User: I have a target and a nanobody to improve against it. The target is a YgaB family protein from Ectobacillus, possibly just one domain of it: MNEFDRLVEAQLKTMDQLLDLQTTLERYQIAFRTGEDVAEKILDTKQQLQGIQELFEIQTKQIIESFERDQAVHT
The starting binder is this nanobody, numbered straight along the chain: QVQLVESGGGLVQAGGSLRLSCGASGTIDDIELYGWYRQASGKQRELVASILSGGSIGYADSVKGRFTISRDNAKNTVYLQMNSLKPEDTAVYYCKAIQLFGGKFFQYWGQGTQVTVSS

Predicted complex (target, then binder):
Amino acid sequence: MNEFDRLVEAQLKTMDQLLDLQTTLERYQIAFRTGEDVAEKILDTKQQLQGIQELFEIQTKQIIESFERDQAVHT
Amino acid sequence: QVQLVESGGGLVQAGGSLRLSCGASGTIDDIELYGWYRQASGKQRELVASILSGGSIGYADSVKGRFTISRDNAKNTVYLQMNSLKPEDTAVYYCKAIQLFGGKFFQYWGQGTQVTVSS
Repeated sequence: MNEFDRLVEAQLKTMDQLLDLQTTLERYQIAFRTGEDVAEKILDTKQQLQGIQELFEIQTKQIIESFERDQAVHT
Repeated sequence: QVQLVESGGGLVQAGGSLRLSCGASGTIDDIELYGWYRQASGKQRELVASILSGGSIGYADSVKGRFTISRDNAKNTVYLQMNSLKPEDTAVYYCKAIQLFGGKFFQYWGQGTQVTVSS
């Protein structure tokens, strides 16, 4: 499996985790509006989202660079 | 819990070289990303170099060809070899890790190490 394929596979896993965290954040925000004591969980989930969003962005840049390297070889 | 400690900073003349080290300790399983960032006085912190758990490496355009990130898994240490240093590389350099542990994403920063490049 080449670098491009490994990066795309890793990013698909990262996307799944990002979507799960977004769903988790939405659930906590609803619970907060109904009076549940979840403010700390909201903060924690937002911090996790910031980290995974950065990972996703770095993966995206490296996927583009990997594709450009492959394209340069074939031209 | 992960602790990151940077070392190797200092004062160097333009055109010189430095090697930064970032030692990682604690529960260092499942690190997805190690990165080197820098922050010059009065500026935003910027990504300089990154290495993903799969081994893929990326650099900022401003350092490509001059800086090299590497990892020694036996020593749990990440390095930044900085060659052909310029005054504009002057900044505090930080090591960062992103970990997926126990189903949660954690972010860890080192304390930073000052790099000063004199003209």
How does it sit?

Advisor: It lies against helical stretches of the target. All the structures and binding effects here are calculated; none has been measured. In the model, the binder's CDR3 does much of the work. F105 packs on the target's Q17, L21, Q48 and I52, and its backbone hydrogen-bonds to Q48. K104 forms a salt bridge with D44, K96 one with E54, and I98 packs on G51 and E54. Q107 hydrogen-bonds to the backbone of Q47.

From CDR1, E32 packs on L55 and L33 on I58. From CDR2, S50 hydrogen-bonds to Q62, L52 packs on Q59 and Q62, and S56 hydrogen-bonds to E3 while packing on L7. In the framework, Y37 hydrogen-bonds to E54, L47 packs on I58, and K64 pairs with E65.

User: Take two CDR2 mutations together: L to Y at position 52 and S to H at position 56. What happens?

Advisor: The mutant is computed to be unfavorable, so the start remains the running best. L52 packs on the target's Q59 and Q62, while S56 reaches E3 and L7. The model settles on no reliable placement for the mutant, so the new contacts can't be read. One inference is that bulky H56 crowds a spot that suits small S56. The pair doesn't show which mutation matters more.

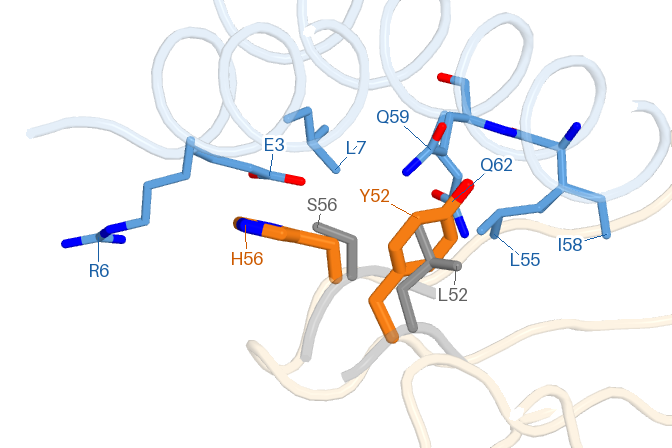
L52Y and S56H in close-up, near the target's E3, L7, I58, Q59 and Q62, with the old side chains gray, the new ones orange and the target's residues blue. Only one of the repeated predictions is pictured each time, with dashes for its possible hydrogen bonds; the description keeps to bonds found in a majority of the models.

User: From the same start, what about L to I at position 33 in CDR1, with G to Q at position 58 in CDR2?

Advisor: This one ranks worse, and the start is kept. L33 packs on the target's I58, and G58 only grazes Q62 and E65. I33 is as hydrophobic as L33 and about the same size, so simple chemistry doesn't explain the drop. With no dependable pose for the mutant, the cause stays open.

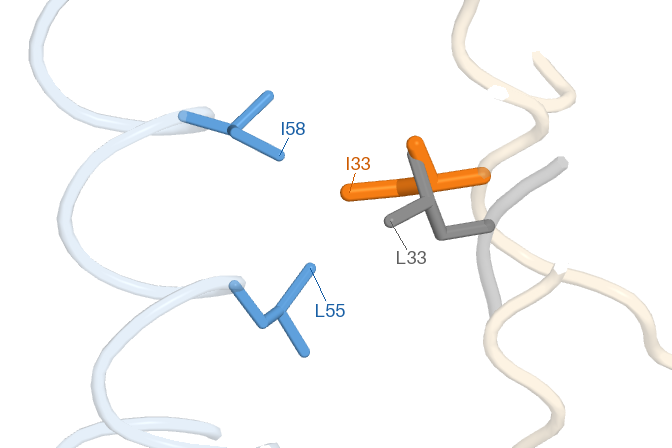
L33I in close-up, beside the target's L55 and I58.

User: Then try a much larger residue there: L to W at position 33, plus S to R at position 56.

Advisor: The predicted effect is negative, and the running best is still the start. L33 has its hydrophobic contact with the target's I58, and S56 its hydrogen bond to E3. W33 and R56 are both far bigger than what they replace, so crowding is a reasonable guess. It can't be checked, because the mutant's position on the target is uncertain.

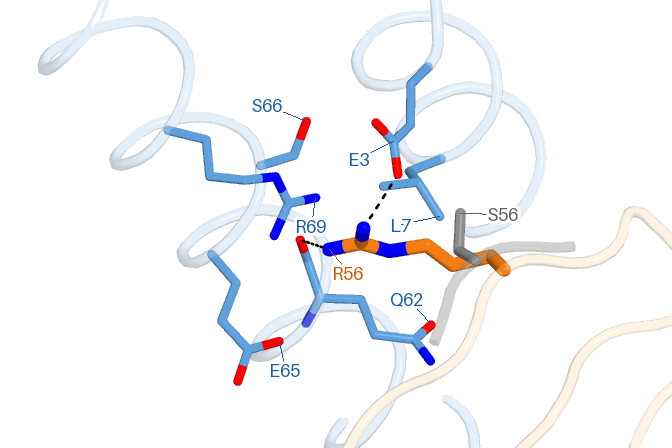
S56R in close-up, with the target's E3, L7, Q62, E65, S66 and R69.

User: Move to CDR3, with K to R at position 104 and F to W at position 105.

Advisor: The pair is predicted to strengthen binding and becomes the running best. R104 does what K104 did, with a salt bridge to the target's D44 and packing on Q48. W105 still packs on Q17, Q48 and I52 and keeps its backbone hydrogen bond to Q48. It gives up L21, but adds packing on L55 and a hydrogen bond to Q17. A likely reason is that W offers a broad aromatic surface plus a polar NH group, which F lacks. Still, the mutations came together, so the credit is shared.

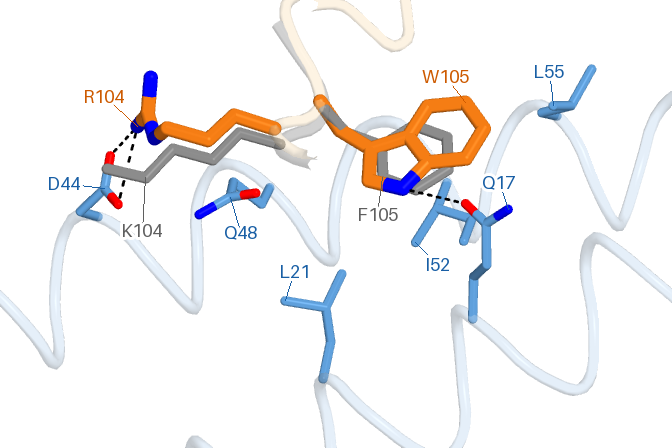
K104R and F105W in close-up, with the target's Q17, L21, D44, Q48, I52 and L55.

User: On that new running best, change S to D at position 56 and I to V at position 98.

Advisor: Predicted affinity is lower, so neither mutation is carried forward. The binder also shifts to a different pose. S56 had contacted the target's E3 and L7, whereas D56 packs on F32. I98 had packed on G51 and E54, whereas V98 packs on E40. Placing a negative D near the negative E3 would be expected to repel, which may help to explain the shift.

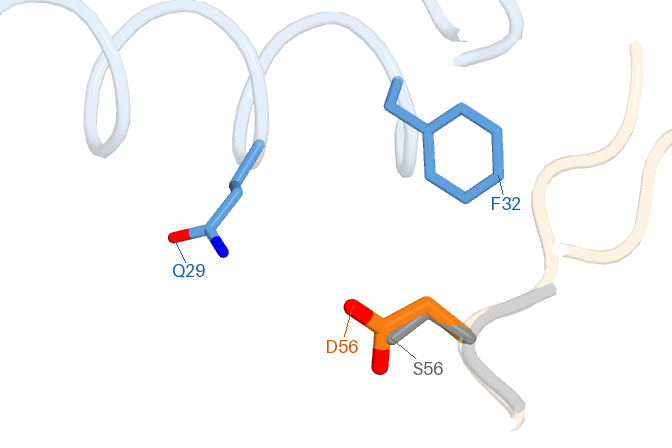
S56D in close-up, with the target's Q29 and F32 and the old binder laid onto the new pose.

User: What does L to M at position 52 do by itself?

Advisor: It is predicted to weaken binding, and L52 stays. In the running best, L52 packs on the target's Q62. M52 instead packs on F32, I42 and L43, a different part of the target, and W105 loses its hydrogen bond to Q17. M is hydrophobic too, so the loss isn't about polarity. Its more flexible chain may hold this spot less well.

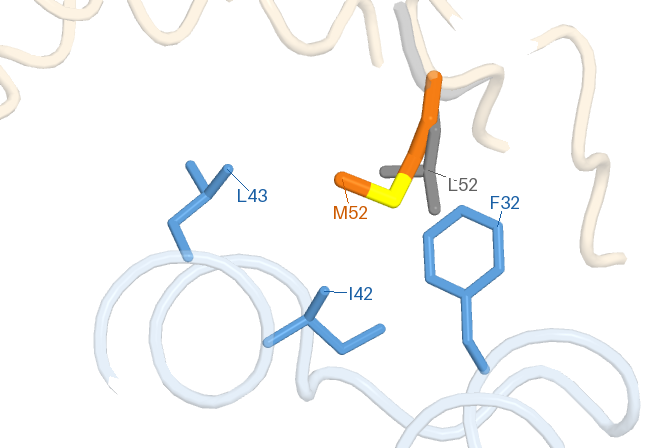
L52M in close-up, with the target's F32, I42 and L43 and the old binder laid onto the new pose.

User: Next, S to N at position 56 together with I to K at position 98.

Advisor: This mutant is computed to be strongly unfavorable, and the running best doesn't change. I98 packs on the target's G51 and E54, and S56 holds E3 and L7. No trustworthy pose emerges for N56 and K98. K98 swaps a greasy side chain for a charged one, which plausibly costs packing even with E54 nearby. How much N56 adds to the loss is unknown.

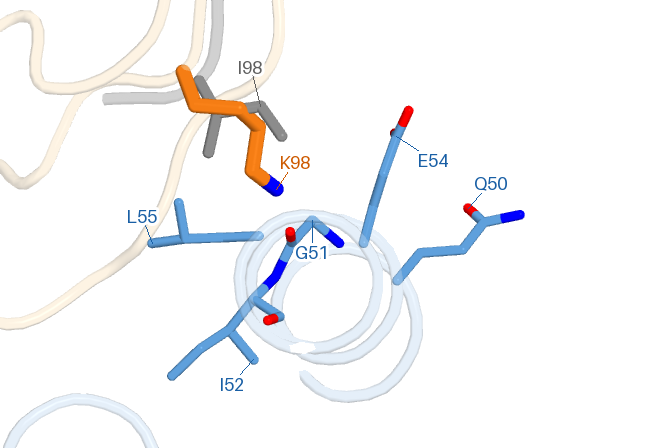
I98K in close-up, with the target's Q50, G51, I52, E54 and L55 and the mutant laid onto the earlier design's pose.

User: Position 58 is a G that hardly makes contact. What if G becomes R there, alone?

Advisor: That mutation ranks better, and R58 joins the running best. G58 only brushes the target's Q62 and E65. R58 forms a salt bridge with E65 and packs on K61 and E65, so opposite charges probably help. There are costs: R58 sits near K61, which has the same charge, and S50 loses its hydrogen bond to Q62.

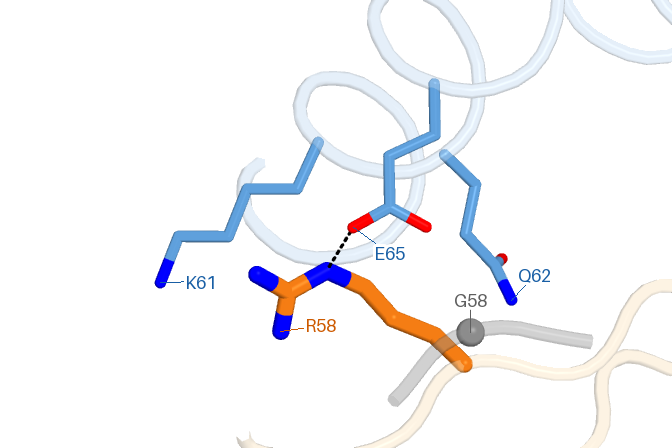
G58R in close-up, with the target's K61, Q62 and E65.

User: With R58 in place, try S to R at position 56 and R to Y at position 58.

Advisor: Computed binding gets worse, so S56 and R58 stay. R56 gains a salt bridge with the target's E3 and packs on E3 and L7. Y58 still packs on K61 and E65 but can't form the salt bridge R58 had with E65. E32 also stops packing on L55. The new charge pair at E3 evidently doesn't make up for the rest, though the two mutations can't be separated.

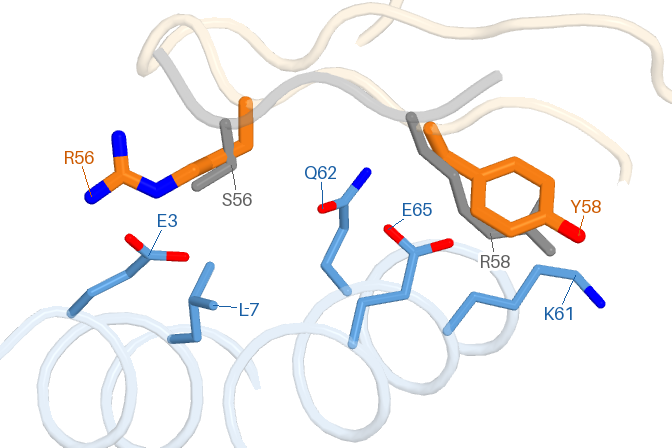
S56R and R58Y in close-up, with the target's E3, L7, K61, Q62 and E65.

User: Now L to M at position 52 again, this time with I to S at position 57.

Advisor: The predicted effect is strongly negative, and both mutations are dropped. In the running best, L52 lightly touches the target's L7, L55, I58 and Q59, and I57 grazes Q62. Such faint contacts don't account for so large a drop, and the mutant has no reliable pose to consult. M52 ranked worse alone too, but the share due to S57 is unclear.

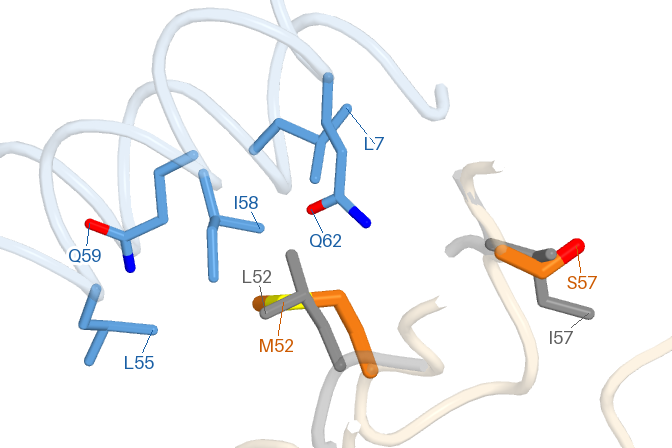
L52M and I57S in close-up, with the target's L7, L55, I58, Q59 and Q62.

User: Then isolate position 57, with I to T as the only mutation.

Advisor: On this background, T57 is predicted to weaken binding by a wide margin, so I57 stays. I57 only skims the target's Q62, so lost contact is a poor explanation. The model can't place the mutant with confidence, and the reason remains unknown.

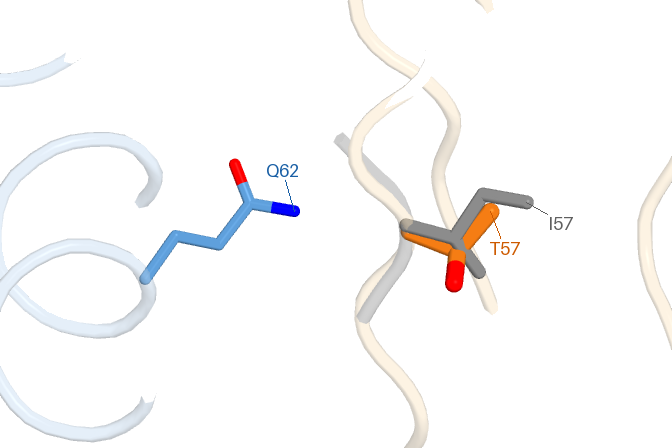
I57T in close-up, with the target's Q62 and the mutant laid onto the earlier design's pose.

User: Back to CDR3: L to I at position 100 and W to Y at position 105.

Advisor: Predicted affinity is much lower, and the running best keeps L100 and W105. W105 packs on the target's Q17, Q48, I52 and L55 and hydrogen-bonds to Q17, while L100 barely meets Q17. Y105 is aromatic but smaller, so it probably covers less of that surface. No clear pose supports the idea, and I100 may share the blame.

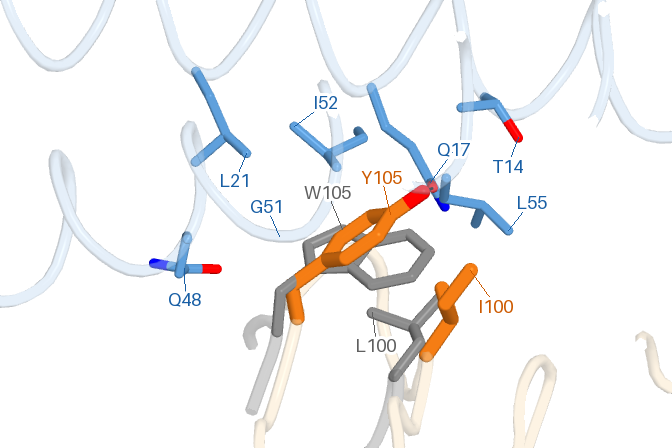
L100I and W105Y in close-up, with the target's T14, Q17, L21, Q48, G51, I52 and L55.

User: Combine three: E to Q at position 32, I to T at position 57, and R back to G at position 58.

Advisor: Together they are computed to be favorable, and all three enter the running best. Q32 packs on the target's L55 as E32 did, without the negative charge. T57 lies lightly against Q62, E65 and R69. G58 gives up the salt bridge with E65 but also removes the like charge near K61, and S50 regains its hydrogen bond to Q62. T57 ranked far worse alone beside R58, so its effect seems to depend on its surroundings. None of the three can claim the gain.

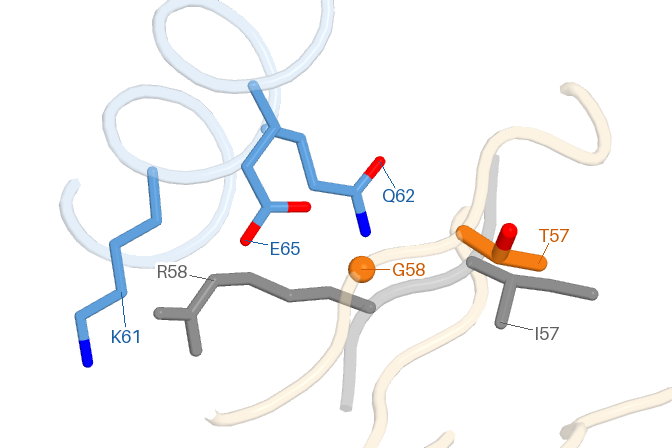
I57T and R58G in close-up, with the target's K61, Q62 and E65.

User: From there, Q to R at position 32 and F to L at position 101?

Advisor: This mutant ranks far worse, so Q32 and F101 remain. Q32 packs on the target's L55, while F101 has no steady contact with the target. R32 brings a positive charge to a hydrophobic neighbor, which may not suit it. That alone hardly explains such a large loss, and the mutant's pose is too uncertain to help.

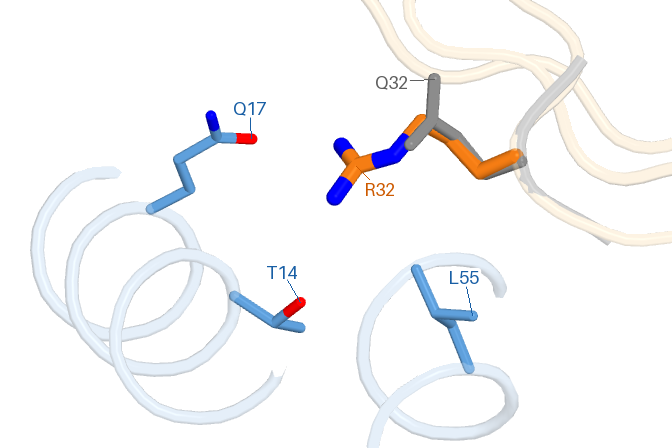
Q32R in close-up, with the target's T14, Q17 and L55 and the mutant laid onto the earlier design's pose.

User: How about L to V at position 33 with G to R at position 102?

Advisor: The pair is predicted to strengthen binding, and both mutations are carried forward. L33 packs on the target's I58; V33, smaller but still hydrophobic, packs on both L55 and I58. I98 also gains packing on L55, and Y59 a backbone hydrogen bond to E65. Against that, K96 loses its salt bridge with E54, and K64 loses its own with E65. R102, like G102, has no steady contact, so its part in the gain is unexplained.

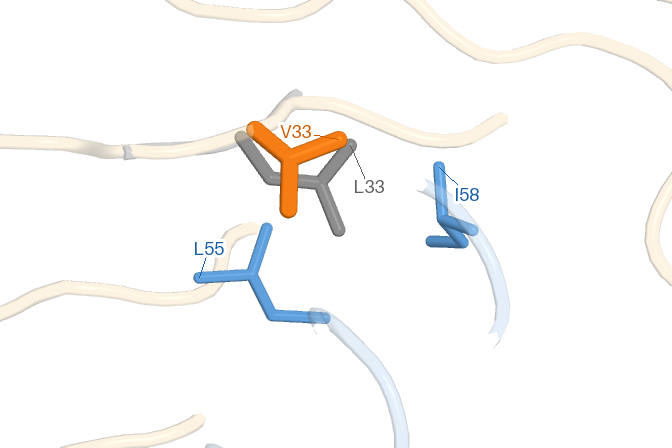
L33V in close-up, with the target's L55 and I58.

User: Last, R to T at position 104, alone.

Advisor: It is computed to be roughly neutral, so the running best keeps R104. T104 still packs on the target's Q48 but, being uncharged, loses the salt bridge with D44. W105 also loses its hydrogen bond to Q17. Little predicted change follows, which suggests that neither bond is decisive here.

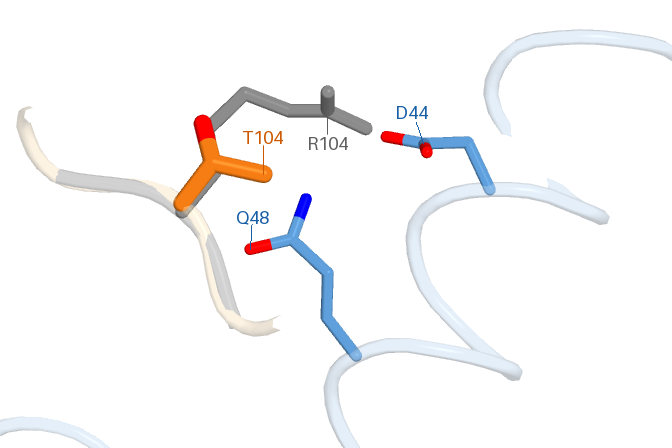
R104T in close-up, with the target's D44 and Q48.

User: So which design comes out on top?

Advisor: The one carrying E32Q, L33V, I57T, G102R, K104R and F105W, with G58 as at the start. Its predicted affinity is far higher than the starting design's, and its modelled interface is confident. Whether it really binds is unknown. Its sequence: QVQLVESGGGLVQAGGSLRLSCGASGTIDDIQVYGWYRQASGKQRELVASILSGGSTGYADSVKGRFTISRDNAKNTVYLQMNSLKPEDTAVYYCKAIQLFRGRWFQYWGQGTQVTVSS

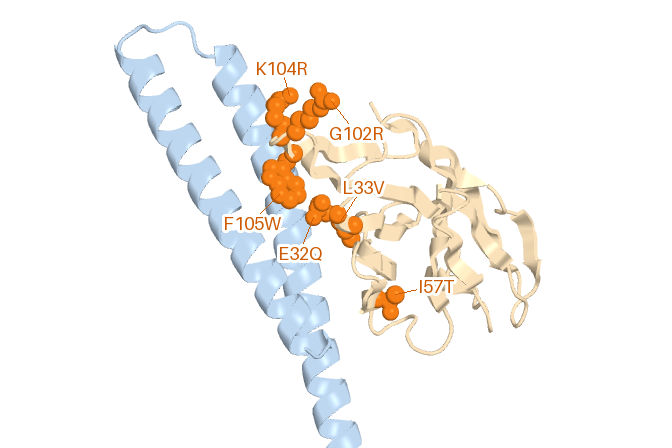
The whole final complex, with the target pale blue, the binder pale orange and the side chains that differ from the start shown as orange spheres.

User: What does this target want from a binder?

Advisor: The predictions favor a mostly hydrophobic center with polar contacts around it. At position 105, they favor a large aromatic, W, over the target's Q17, Q48, I52 and L55. Y scored far worse there, though alongside L100I. At position 98, I suits G51, E54 and L55; V and K both came with losing partners, K in the larger loss.

Position 33 wants a modest hydrophobic residue against L55 and I58. V is in the best design, while W and I lost in pairs. Keep L at position 52, since M ranked worse even alone. Keep S at position 56, small and polar, near E3: H, R, D and N all lost, though never alone.

Position 32 does well with uncharged Q against L55, and R is a risk. At position 104, a positive charge can pair with D44, but T ranks about the same. Positions 57 and 58 depend on each other or on their surroundings: R58 helped on one background, yet G58 returned in a better combination with T57. So avoid bulk at position 56, and retest CDR2 mutations whenever their neighbors change.